Substitutions in a nanobody against thiosulfate sulfurtransferase GlpE

The target is the bacterial thiosulfate sulfurtransferase GlpE, shown here as a sequence that may be one domain of it: MRHLNPKEAYDFLQANPEAVFIDVRSEMEHMFVGHPRGSILIPWVDGPDWEINPHFVAHVRKAASVNRPIVLICRSGRRSADAGLVLENAGLSDIYNVAHGFEGDLDDTHHRNSHNGWRFDGLPWAQT
The starting binder is a nanobody, numbered sequentially along the chain shown: QVQLAETGGGLVQPGGARTLSCAASESISSFSAVGWYRQAPGKPRELVAEIRKDGYINYGDSLKGRFTISRDNAANTVNLQMNNLAPEDTALYYCNAKRVRGLGLEHYWGQGTQVTVSS

The two are predicted to dock like this:
């Protein structure tokens, strides 16, 4: 698995239109915080107990039904890195993690979107 | 079966430094990730730092810049260098290891080592 910062990941997606861009956050995060444009929502954790989604690998295989590059994004890069480990163990290859994720890391005042992340970098995103 | 042992805790003065070490009963290279979590009294457990098999490092949100994680494959340890310690760093520090199991992740935990920062 390779780790790309958000700008590198955006450039990769533009250069590789066959790549599948997967948002592994919760539906609530996708809806209320916003989401990167061009991404497919496949949650890594699901339900009120935040357990690993048992259908995650199957849903990713369906989205990447040919041997396509897979780009994973979450809030800050941690959940998507975990998801990538499971996908590699399941036999998927050509997996990329977006470092710092959609919202970026917390700063010293406990704010995100202040110094890194997809949204901070001005990359295409939407919200409901 | 998997056992993780933490060392290096204790009492430290504000501004001080300390290195925690985690030794595993198996090769640390057999895990997908090894790292450190902490839990202060009355607070949820939080990630401090984790180093993955591929060398990728995740740092916890509140600890960036003061703490450094490293892996020593020859000693079979994962070490946490903590600098400029403050009273808010007082917590029980746990070693954690992750291994992919089937379609998910399995976690292994140490018993923890106490770090206390007091004047």
């Amino acid at each position: 698995m390779r780790h790309l910062n958000p700008k590198e990941a955006y450039d990769f997606l533009q250069a590789n239109p066959e790549a599948v861009f997967i948002d592994v956050r919760s539906e609530m995060e996708h809806m209320f915080v916003g989401h990167p444009r061009g991404s497919i929502l496949i949650p890594w954790v699901d339900g009120p107990d935040w357990e690993i989604n048992p259908h995650f690998v199957a849903h990713v295989r369906k989205a990447a039904s040919v041997n396509r590059p897979i780009v994973l994004i979450c809030r800050s890069g941690r959940r998507s890195a975990d998801a990538g480990l499971v996908l590699e163990n399941a036999g998927l290859s050509d997996i990329y993690n977006v470092a710092h994720g959609f919202e970026g890391d917390l700063d010293d005042t406990h704010h995100r979107n202040s110094h890194n992340g997809w949204r901070f970098d001005g990359l295409p995103w939407a919200q409901t | 079966q998997v056992q993780l042992a933490e060392t290096g805790g204790g009492l430290v003065q504000p501004g001080g430094a300390r290195t925690l070490s985690c030794a595993a009963s198996e090769s640390i290279s057999s895990f997908s990730a090894v790292g450190w979590y902490r839990q202060a009294p009355g607070k949820p457990r939080e990630l401090v730092a984790e180093i993955r098999k591929d060398g990728y490092i995740n740092y916890g949100d509140s600890l960036k810049g003061r703490f450094t994680i490293s892996r020593d494959n020859a000693a079979n340890t994962v070490n946490l260098q903590m600098n400029n310690l403050a009273p808010e760093d007082t917590a029980l520090y746990y070693c954690n290891a992750k291994r992919v199991r089937g379609l998910g992740l399995e976690h292994y935990w140490g018993q923890g080592t106490q770090v206390t920062v007091s004047s």
The structures described here are computed models, and every change in binding is likewise a prediction, not a measurement.

Trial 1 is E50L, in CDR2 of the nanobody. In the starting design, E50 sits close to the target's D82, so two negative charges face each other there. Affinity after E50L is predicted to stand below that of the working design, which remains the starting design. The model gives no reliable placement for L50, so its new contacts can't be described. A likely reason is that leucine gives up charge and polarity in a neighborhood that is rich in charged groups, with the target's R78 and D82 both at hand.

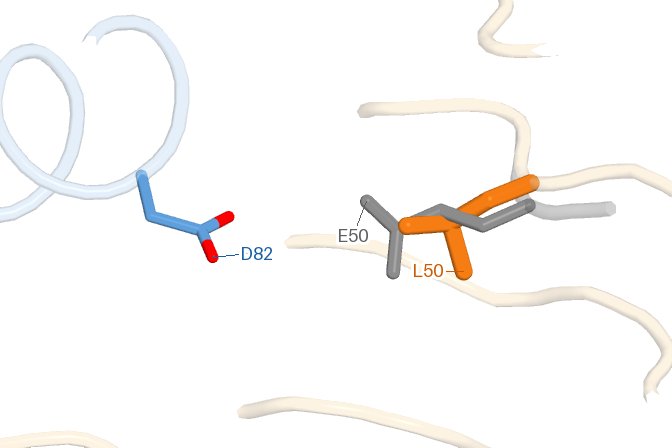
Close-up of E50L with the old side chain in gray, the new one in orange and the target's D82 in blue. Throughout, dashed lines are the polar contacts of just the one model drawn; a bond that most other predictions lack is treated as absent in the text.

Trial 2 is V100R, in CDR3. V100 is a small hydrophobic residue that rests against L85, V86 and N89 on a helix of the target. Relative to the working design, V100R is predicted to disfavor complex formation with the target, so V100 stays. No trustworthy position emerges for the arginine. The probable problem is size and charge together, since a long, positively charged side chain is a poor substitute for valine against the hydrophobic L85 and V86.

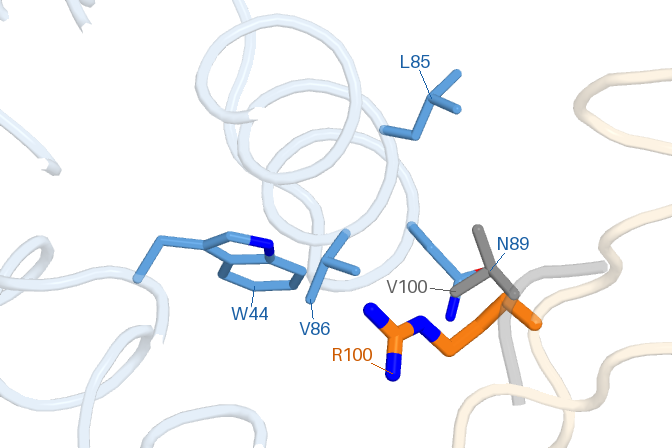
Close-up of V100R, with the variant laid onto the earlier design's pose and the target's W44, L85, V86 and N89 drawn.

Trial 3 is E50K. It returns to the glutamate near the target's D82, this time reversing its charge. The binder carrying K50 is predicted to bind more weakly than the working design, and E50 is kept. The lysine's placement is uncertain in the model. The result is not explained by the contacts: a positive charge near D82 might have been expected to help, and the like charge between E50 and D82 is evidently not a simple liability.

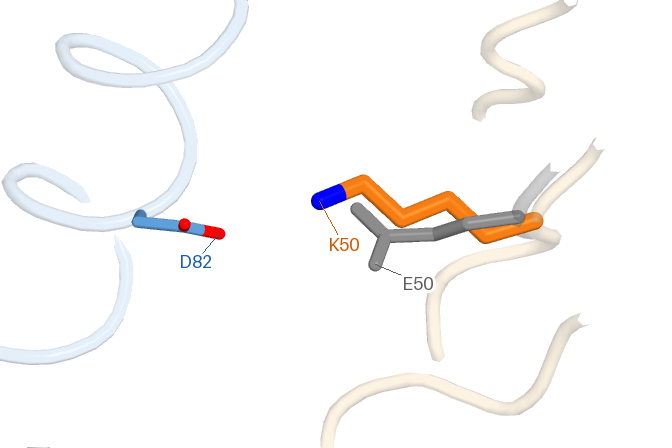
Close-up of E50K, with the target's D82 drawn.

Trial 4 is L103V + G104S, two neighbors in CDR3. L103 lies against the target's V57, while G104 only grazes I52 and V86. With the working design as reference, the predicted affinity of the binder is maintained, at about the same level. The pair is not carried forward. V103 still meets V57, S104 makes the same light contact as the glycine did, and the binder's D61 gains a contact with the target's D105. The likely reading is that valine, also hydrophobic, can stand in for leucine here.

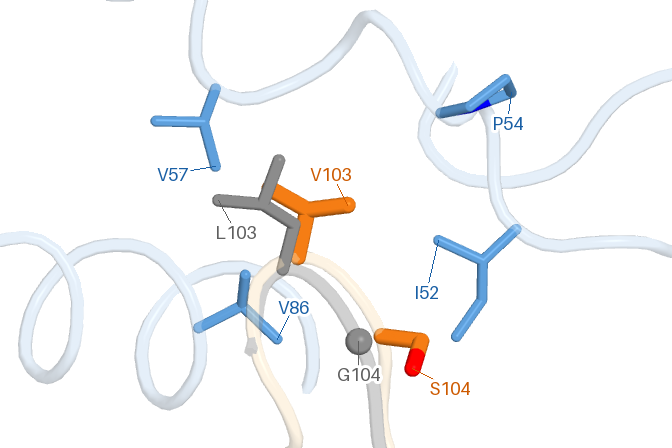
Close-up of L103V + G104S, with the target's I52, P54, V57 and V86 drawn.

Trial 5 is Y56H, in CDR2. Y56 sits against the target's H3, near the start of the target chain. The predicted outcome is a loss of affinity, and the tyrosine stays. The model does not settle on a dependable position for H56. Histidine is also aromatic, but it is smaller and more polar than tyrosine, so it probably offers less surface to the target at this point.

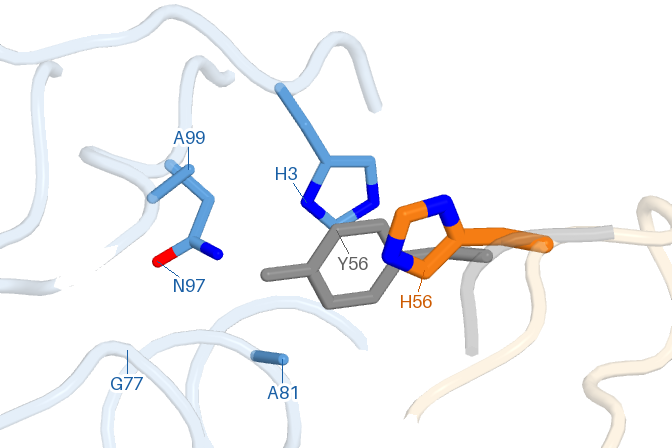
Close-up of Y56H, with the target's H3, G77, A81, N97 and A99 drawn.

Trial 6 is G102H, in CDR3. G102 has no side chain to offer; its contribution is a hydrogen bond from its own backbone to the target's N89. The substitution is likely, relative to the working design, to be detrimental to binding the target, and G102 is retained. The new histidine has no well-defined place in the model. One plausible cause is bulk, since any side chain added here needs room that glycine does not.

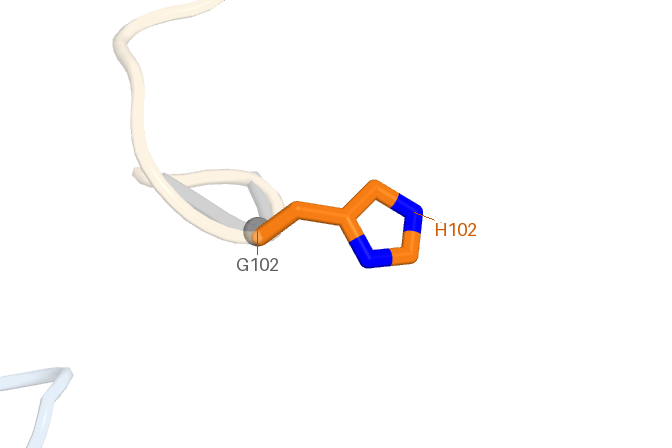
Close-up of G102H, where no target residue is close enough to be drawn.

Trial 7 is R52Y, in CDR2. R52 lies against the target's A81 and forms a salt bridge with D82. Affinity after R52Y is predicted to stand far above that of the working design, so this variant becomes the new working design. Y52 keeps the contact with A81, adds one with L85, and replaces the salt bridge with a hydrogen bond to D82. Y56 also gains contacts, touching A81 and making a hydrogen bond to the backbone of G77. Tyrosine probably suits the site because it is both aromatic and polar: its ring can cover A81 and L85 while its hydroxyl group lets it keep a polar link to D82.

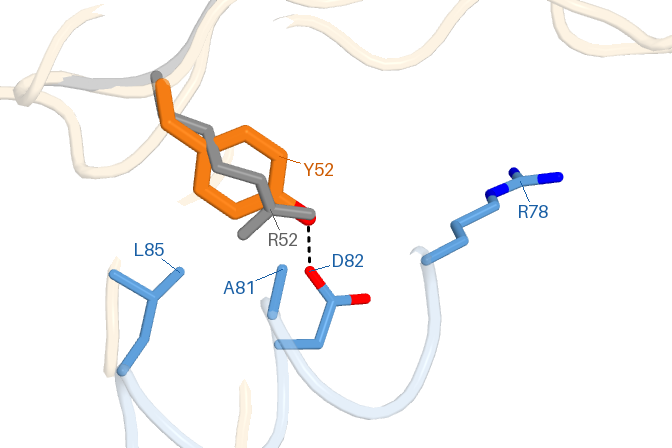
Close-up of R52Y, with the target's R78, A81, D82 and L85 drawn.

Trial 8 is Y52M + Y56S. Y52 now covers A81 and L85 and hydrogen-bonds to D82, while Y56 touches H3 and A81 and hydrogen-bonds to the backbone of G77. Relative to the working design, the pair is predicted to disfavor complex formation strongly, and both tyrosines are kept. The binder shifts on the target. M52 meets M1 and L85, S56 hydrogen-bonds to the backbone of M1, and the binder's D54 loses its hydrogen bond to H3. Neither methionine nor serine has an aromatic ring, which may be part of the cause, but the trial cannot say which substitution does more harm.

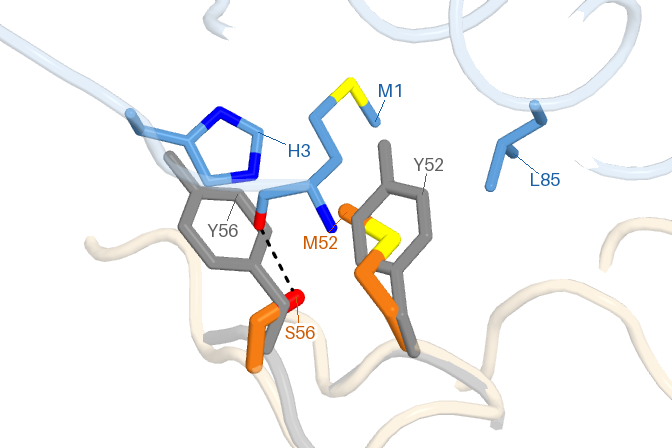
Close-up of Y52M + Y56S, with the old binder laid onto the new pose and the target's M1, H3 and L85 drawn.

Trial 9 is N58Y + L103V. N58, at the end of CDR2, lies against the target's R78, and L103 again sits on V57. The binder with both substitutions is predicted to bind far more strongly than the working design, and it takes over as the new one. Y58 keeps R78, reaches S76 and G77 as well, and forms a hydrogen bond to S76. V103 stays on V57. The larger aromatic side chain at position 58 is the likelier source of the gain, since L103V leaves its own contact unchanged, but the pair was not separated.

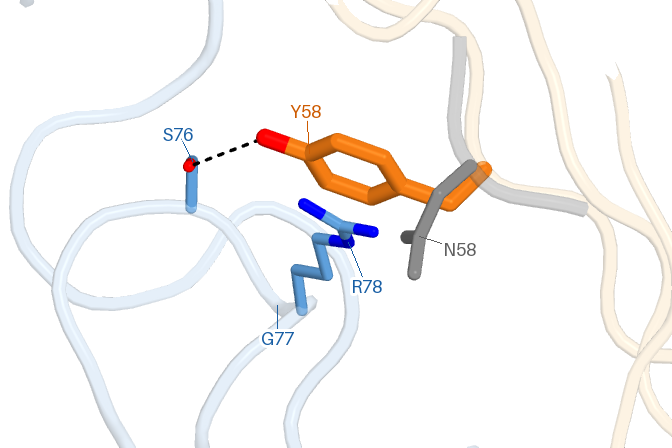
Close-up of N58Y, with the target's S76, G77 and R78 drawn.

Trial 10 is D54L + K98N. In CDR2, D54 touches H3 of the target and hydrogen-bonds to it. In CDR3, K98 forms a salt bridge with D82, although it also lies near the like-charged R78. With the working design as reference, the predicted affinity decreases greatly, and D54 and K98 both remain. Neither new side chain is placed with confidence. Leucine cannot hydrogen-bond to H3 through its side chain, and asparagine has no charge to pair with D82, so either loss could contribute.

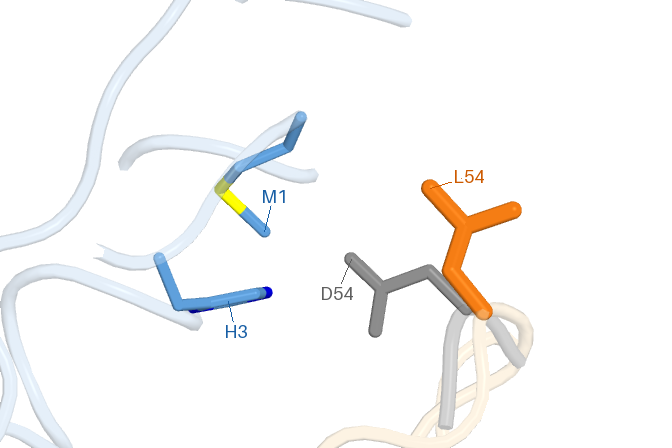
Close-up of D54L, with the variant laid onto the earlier design's pose and the target's M1 and H3 drawn.

Trial 11 is Y52F + Y58P. Y52 touches A81 and L85 and hydrogen-bonds to D82; Y58 covers S76, G77 and R78 and hydrogen-bonds to S76. The predicted outcome is a large loss of affinity, and the working design is unchanged. F52 still lies on A81 and L85 and adds M1, but its hydrogen bond to D82 is gone. P58 merely brushes R78, and the salt bridge between the binder's E50 and R78 disappears. Both substitutions remove a hydroxyl group, and proline also removes the aromatic ring, though their shares of the loss can't be divided.

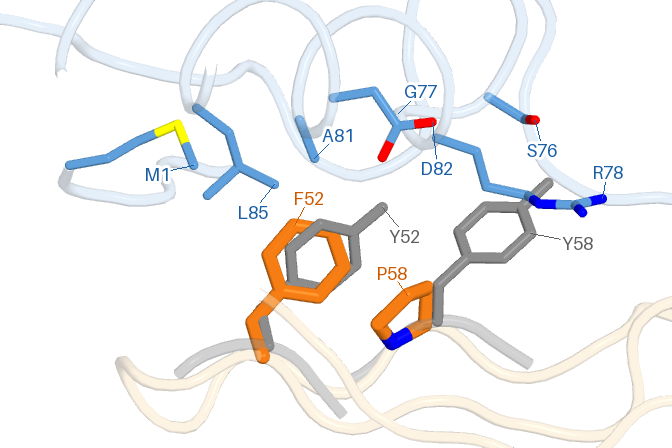
Close-up of Y52F + Y58P, with the target's M1, S76, G77, R78, A81, D82 and L85 drawn.

Trial 12 is Y56R. Y56 lies against H3, G77 and A81 and makes a hydrogen bond to the backbone of G77. The substitution is likely, relative to the working design, to be strongly detrimental to binding the target, and Y56 is kept. R56 still touches H3 and hydrogen-bonds to it, but its contacts with G77 and A81 are missing. The binder's Y52 also leaves A81, and S32 leaves L85. Arginine, charged and without an aromatic ring, seems a poor replacement for tyrosine here, even with a new hydrogen bond.

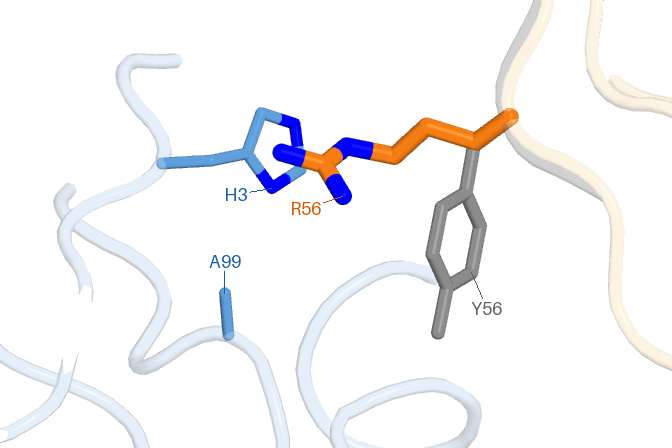
Close-up of Y56R, with the old binder laid onto the new pose and the target's H3 and A99 drawn.

Trial 13 is Y52E, which tests position 52 alone. The tyrosine there touches A81 and L85 and hydrogen-bonds to D82. Affinity after Y52E is predicted to stand far below that of the working design, and Y52 stays. E52 hydrogen-bonds to H3 instead, while D54 loses its own contacts with that histidine and Y56 loses its hydrogen bond to the backbone of G77. Glutamate brings a negative charge to a site beside the negative D82 and has no ring to cover A81 and L85, which probably accounts for much of the loss.

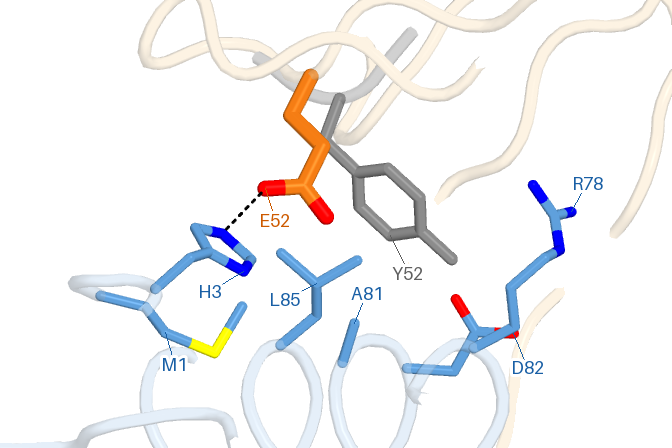
Close-up of Y52E, with the target's M1, H3, R78, A81, D82 and L85 drawn.

Trial 14 is V103I + L105R, both in CDR3. V103 sits on V57, and L105 lies against W44, D82 and V86. Relative to the working design, the pair is predicted to disfavor complex formation with the target, so neither substitution is adopted. I103 moves its contacts to I52 and P54. R105 gains a salt bridge with D82 but gives up W44 and V86. The exchange of hydrophobic contact for charge at 105 may be what costs affinity, though I103 changes its contacts too and the two were not tested apart.

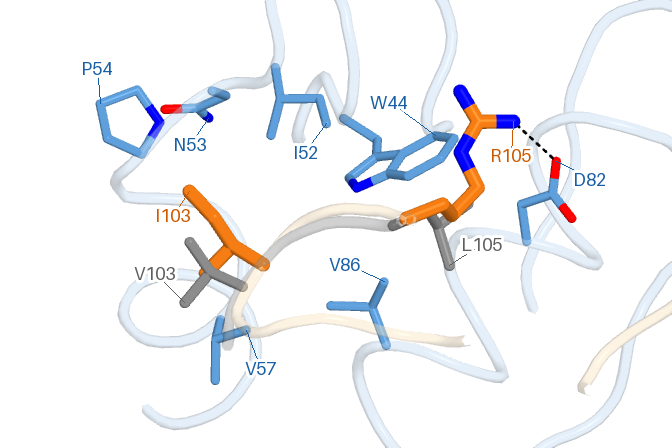
Close-up of V103I + L105R, with the target's W44, I52, N53, P54, V57, D82 and V86 drawn.

Trial 15 is E50V + Y58E. In the working design E50 forms a salt bridge with R78, and Y58 touches S76, G77 and R78 while hydrogen-bonding to S76. This binder is predicted to bind far more weakly than the working design, which stands. V50 has no lasting contact with the target, and E58 reaches only R78. The binder's Y37 also loses its hydrogen bond to R78. A negative charge has in effect moved from 50 to 58, but it does not make up for the lost tyrosine and the lost salt bridge, whichever matters more.

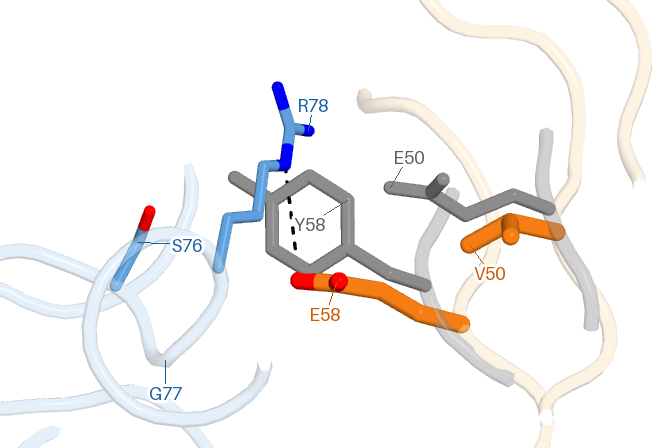
Close-up of E50V + Y58E, with the target's S76, G77 and R78 drawn.

Trial 16 is D54T + V103F. D54 touches H3 and hydrogen-bonds to it, and V103 sits on V57. With the working design as reference, predicted affinity is maintained at about the same level, and the pair is not carried forward. T54 keeps the hydrogen bond to H3, F103 keeps V57, and Y56 adds a contact with A99. The likely reason for the even result is that threonine is still polar and phenylalanine still hydrophobic, so each position keeps its main partner.

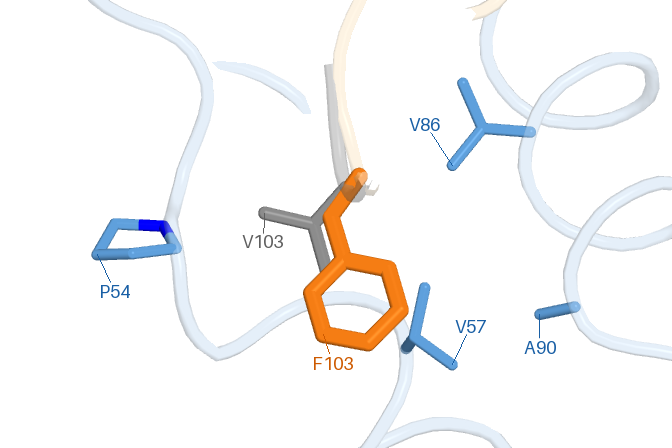
Close-up of V103F, with the target's P54, V57, V86 and A90 drawn.

Trial 17 is Y56S + V100L. Y56 touches H3, G77 and A81 and hydrogen-bonds to the backbone of G77; V100 rests on L85, V86 and N89. The predicted outcome is a large loss of affinity, and the working design holds. The binder again shifts on the target. S56 hydrogen-bonds to the backbone of M1, L100 keeps V86 and N89 but not L85, and Y52 loses both A81 and its hydrogen bond to D82. Serine is too small to replace the contact surface of tyrosine, a probable factor, though V100L may contribute.

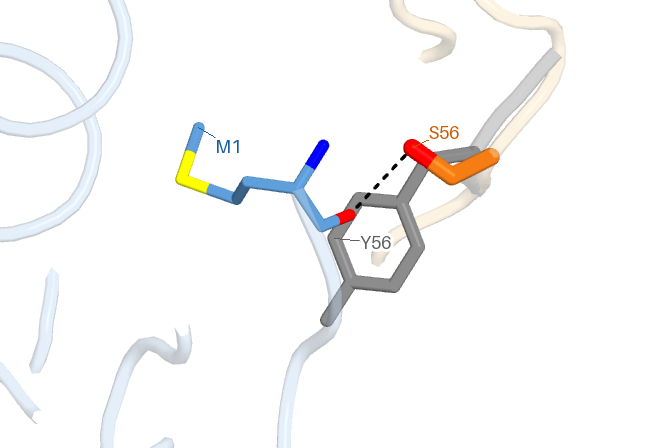
Close-up of Y56S, with the old binder laid onto the new pose and the target's M1 drawn.

Trial 18 is F31I + A33V, in CDR1. Neither F31 nor A33 has a steady contact with the target. The pair is likely, relative to the working design, to be neutral for binding the target, and it is not adopted. I31 still makes no steady contact, and V33 only skims D82 and L85. Nearby, Y52 gains a contact with D82 while S32 loses L85. Small hydrophobic changes at positions that contribute little contact would be expected to matter little.

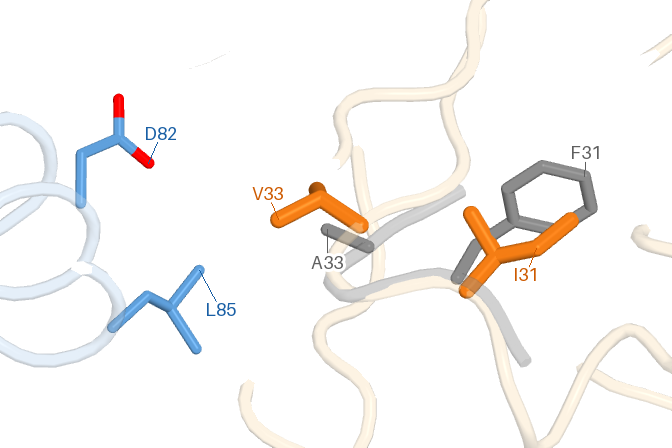
Close-up of F31I + A33V, with the target's D82 and L85 drawn.

The best design overall is the one reached in trial 9, which carries R52Y + N58Y + L103V relative to the start and is predicted to bind far more strongly than it: QVQLAETGGGLVQPGGARTLSCAASESISSFSAVGWYRQAPGKPRELVAEIYKDGYIYYGDSLKGRFTISRDNAANTVNLQMNNLAPEDTALYYCNAKRVRGVGLEHYWGQGTQVTVSS

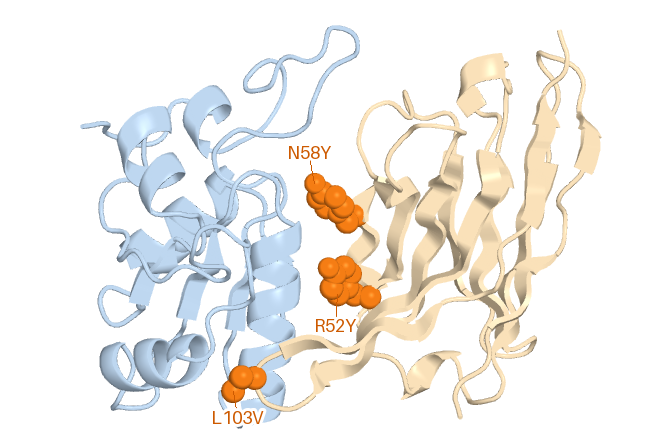
The whole final complex, with the target in pale blue, the binder in pale orange and the side chains that differ from the start as orange spheres.

What this target wants, as far as the predictions go, is a CDR2 rich in tyrosine. At position 52 they favor a side chain that is aromatic and polar at once, able to cover A81 and L85 and hydrogen-bond to D82. Arginine is predicted to be much weaker there, and glutamate, tested alone, is a large step down. Methionine and phenylalanine also fall in trials with a second change. Position 56 favors tyrosine against H3, G77 and A81: histidine and arginine each lose on their own, and serine loses in both pairs that contain it. Position 58 appears to favor tyrosine over S76, G77 and R78, but every test there came with a second substitution.

Around these tyrosines, the predictions favor keeping E50, which can pair with R78; leucine and lysine both do worse alone, and valine does worse in a pair. Position 54 seems to need a polar side chain that can hydrogen-bond to H3, since threonine is tolerated in a pair while leucine appears in a losing one. K98, with its salt bridge to D82, is best left alone, though only a paired trial speaks to it.

In CDR3, the helix face formed by L85, V86 and N89 favors a compact hydrophobic residue at 100 and clearly disfavors arginine. Glycine is favored at 102, where histidine loses. Position 103 accepts leucine, valine or phenylalanine against V57 with little apparent change, while isoleucine is known only from a losing pair. At 105, leucine against W44 and V86 looks safer than arginine, even though arginine can reach D82. The broader caution is that a new salt bridge or hydrogen bond is not predicted to repay the loss of well-placed hydrophobic or aromatic contact on this surface.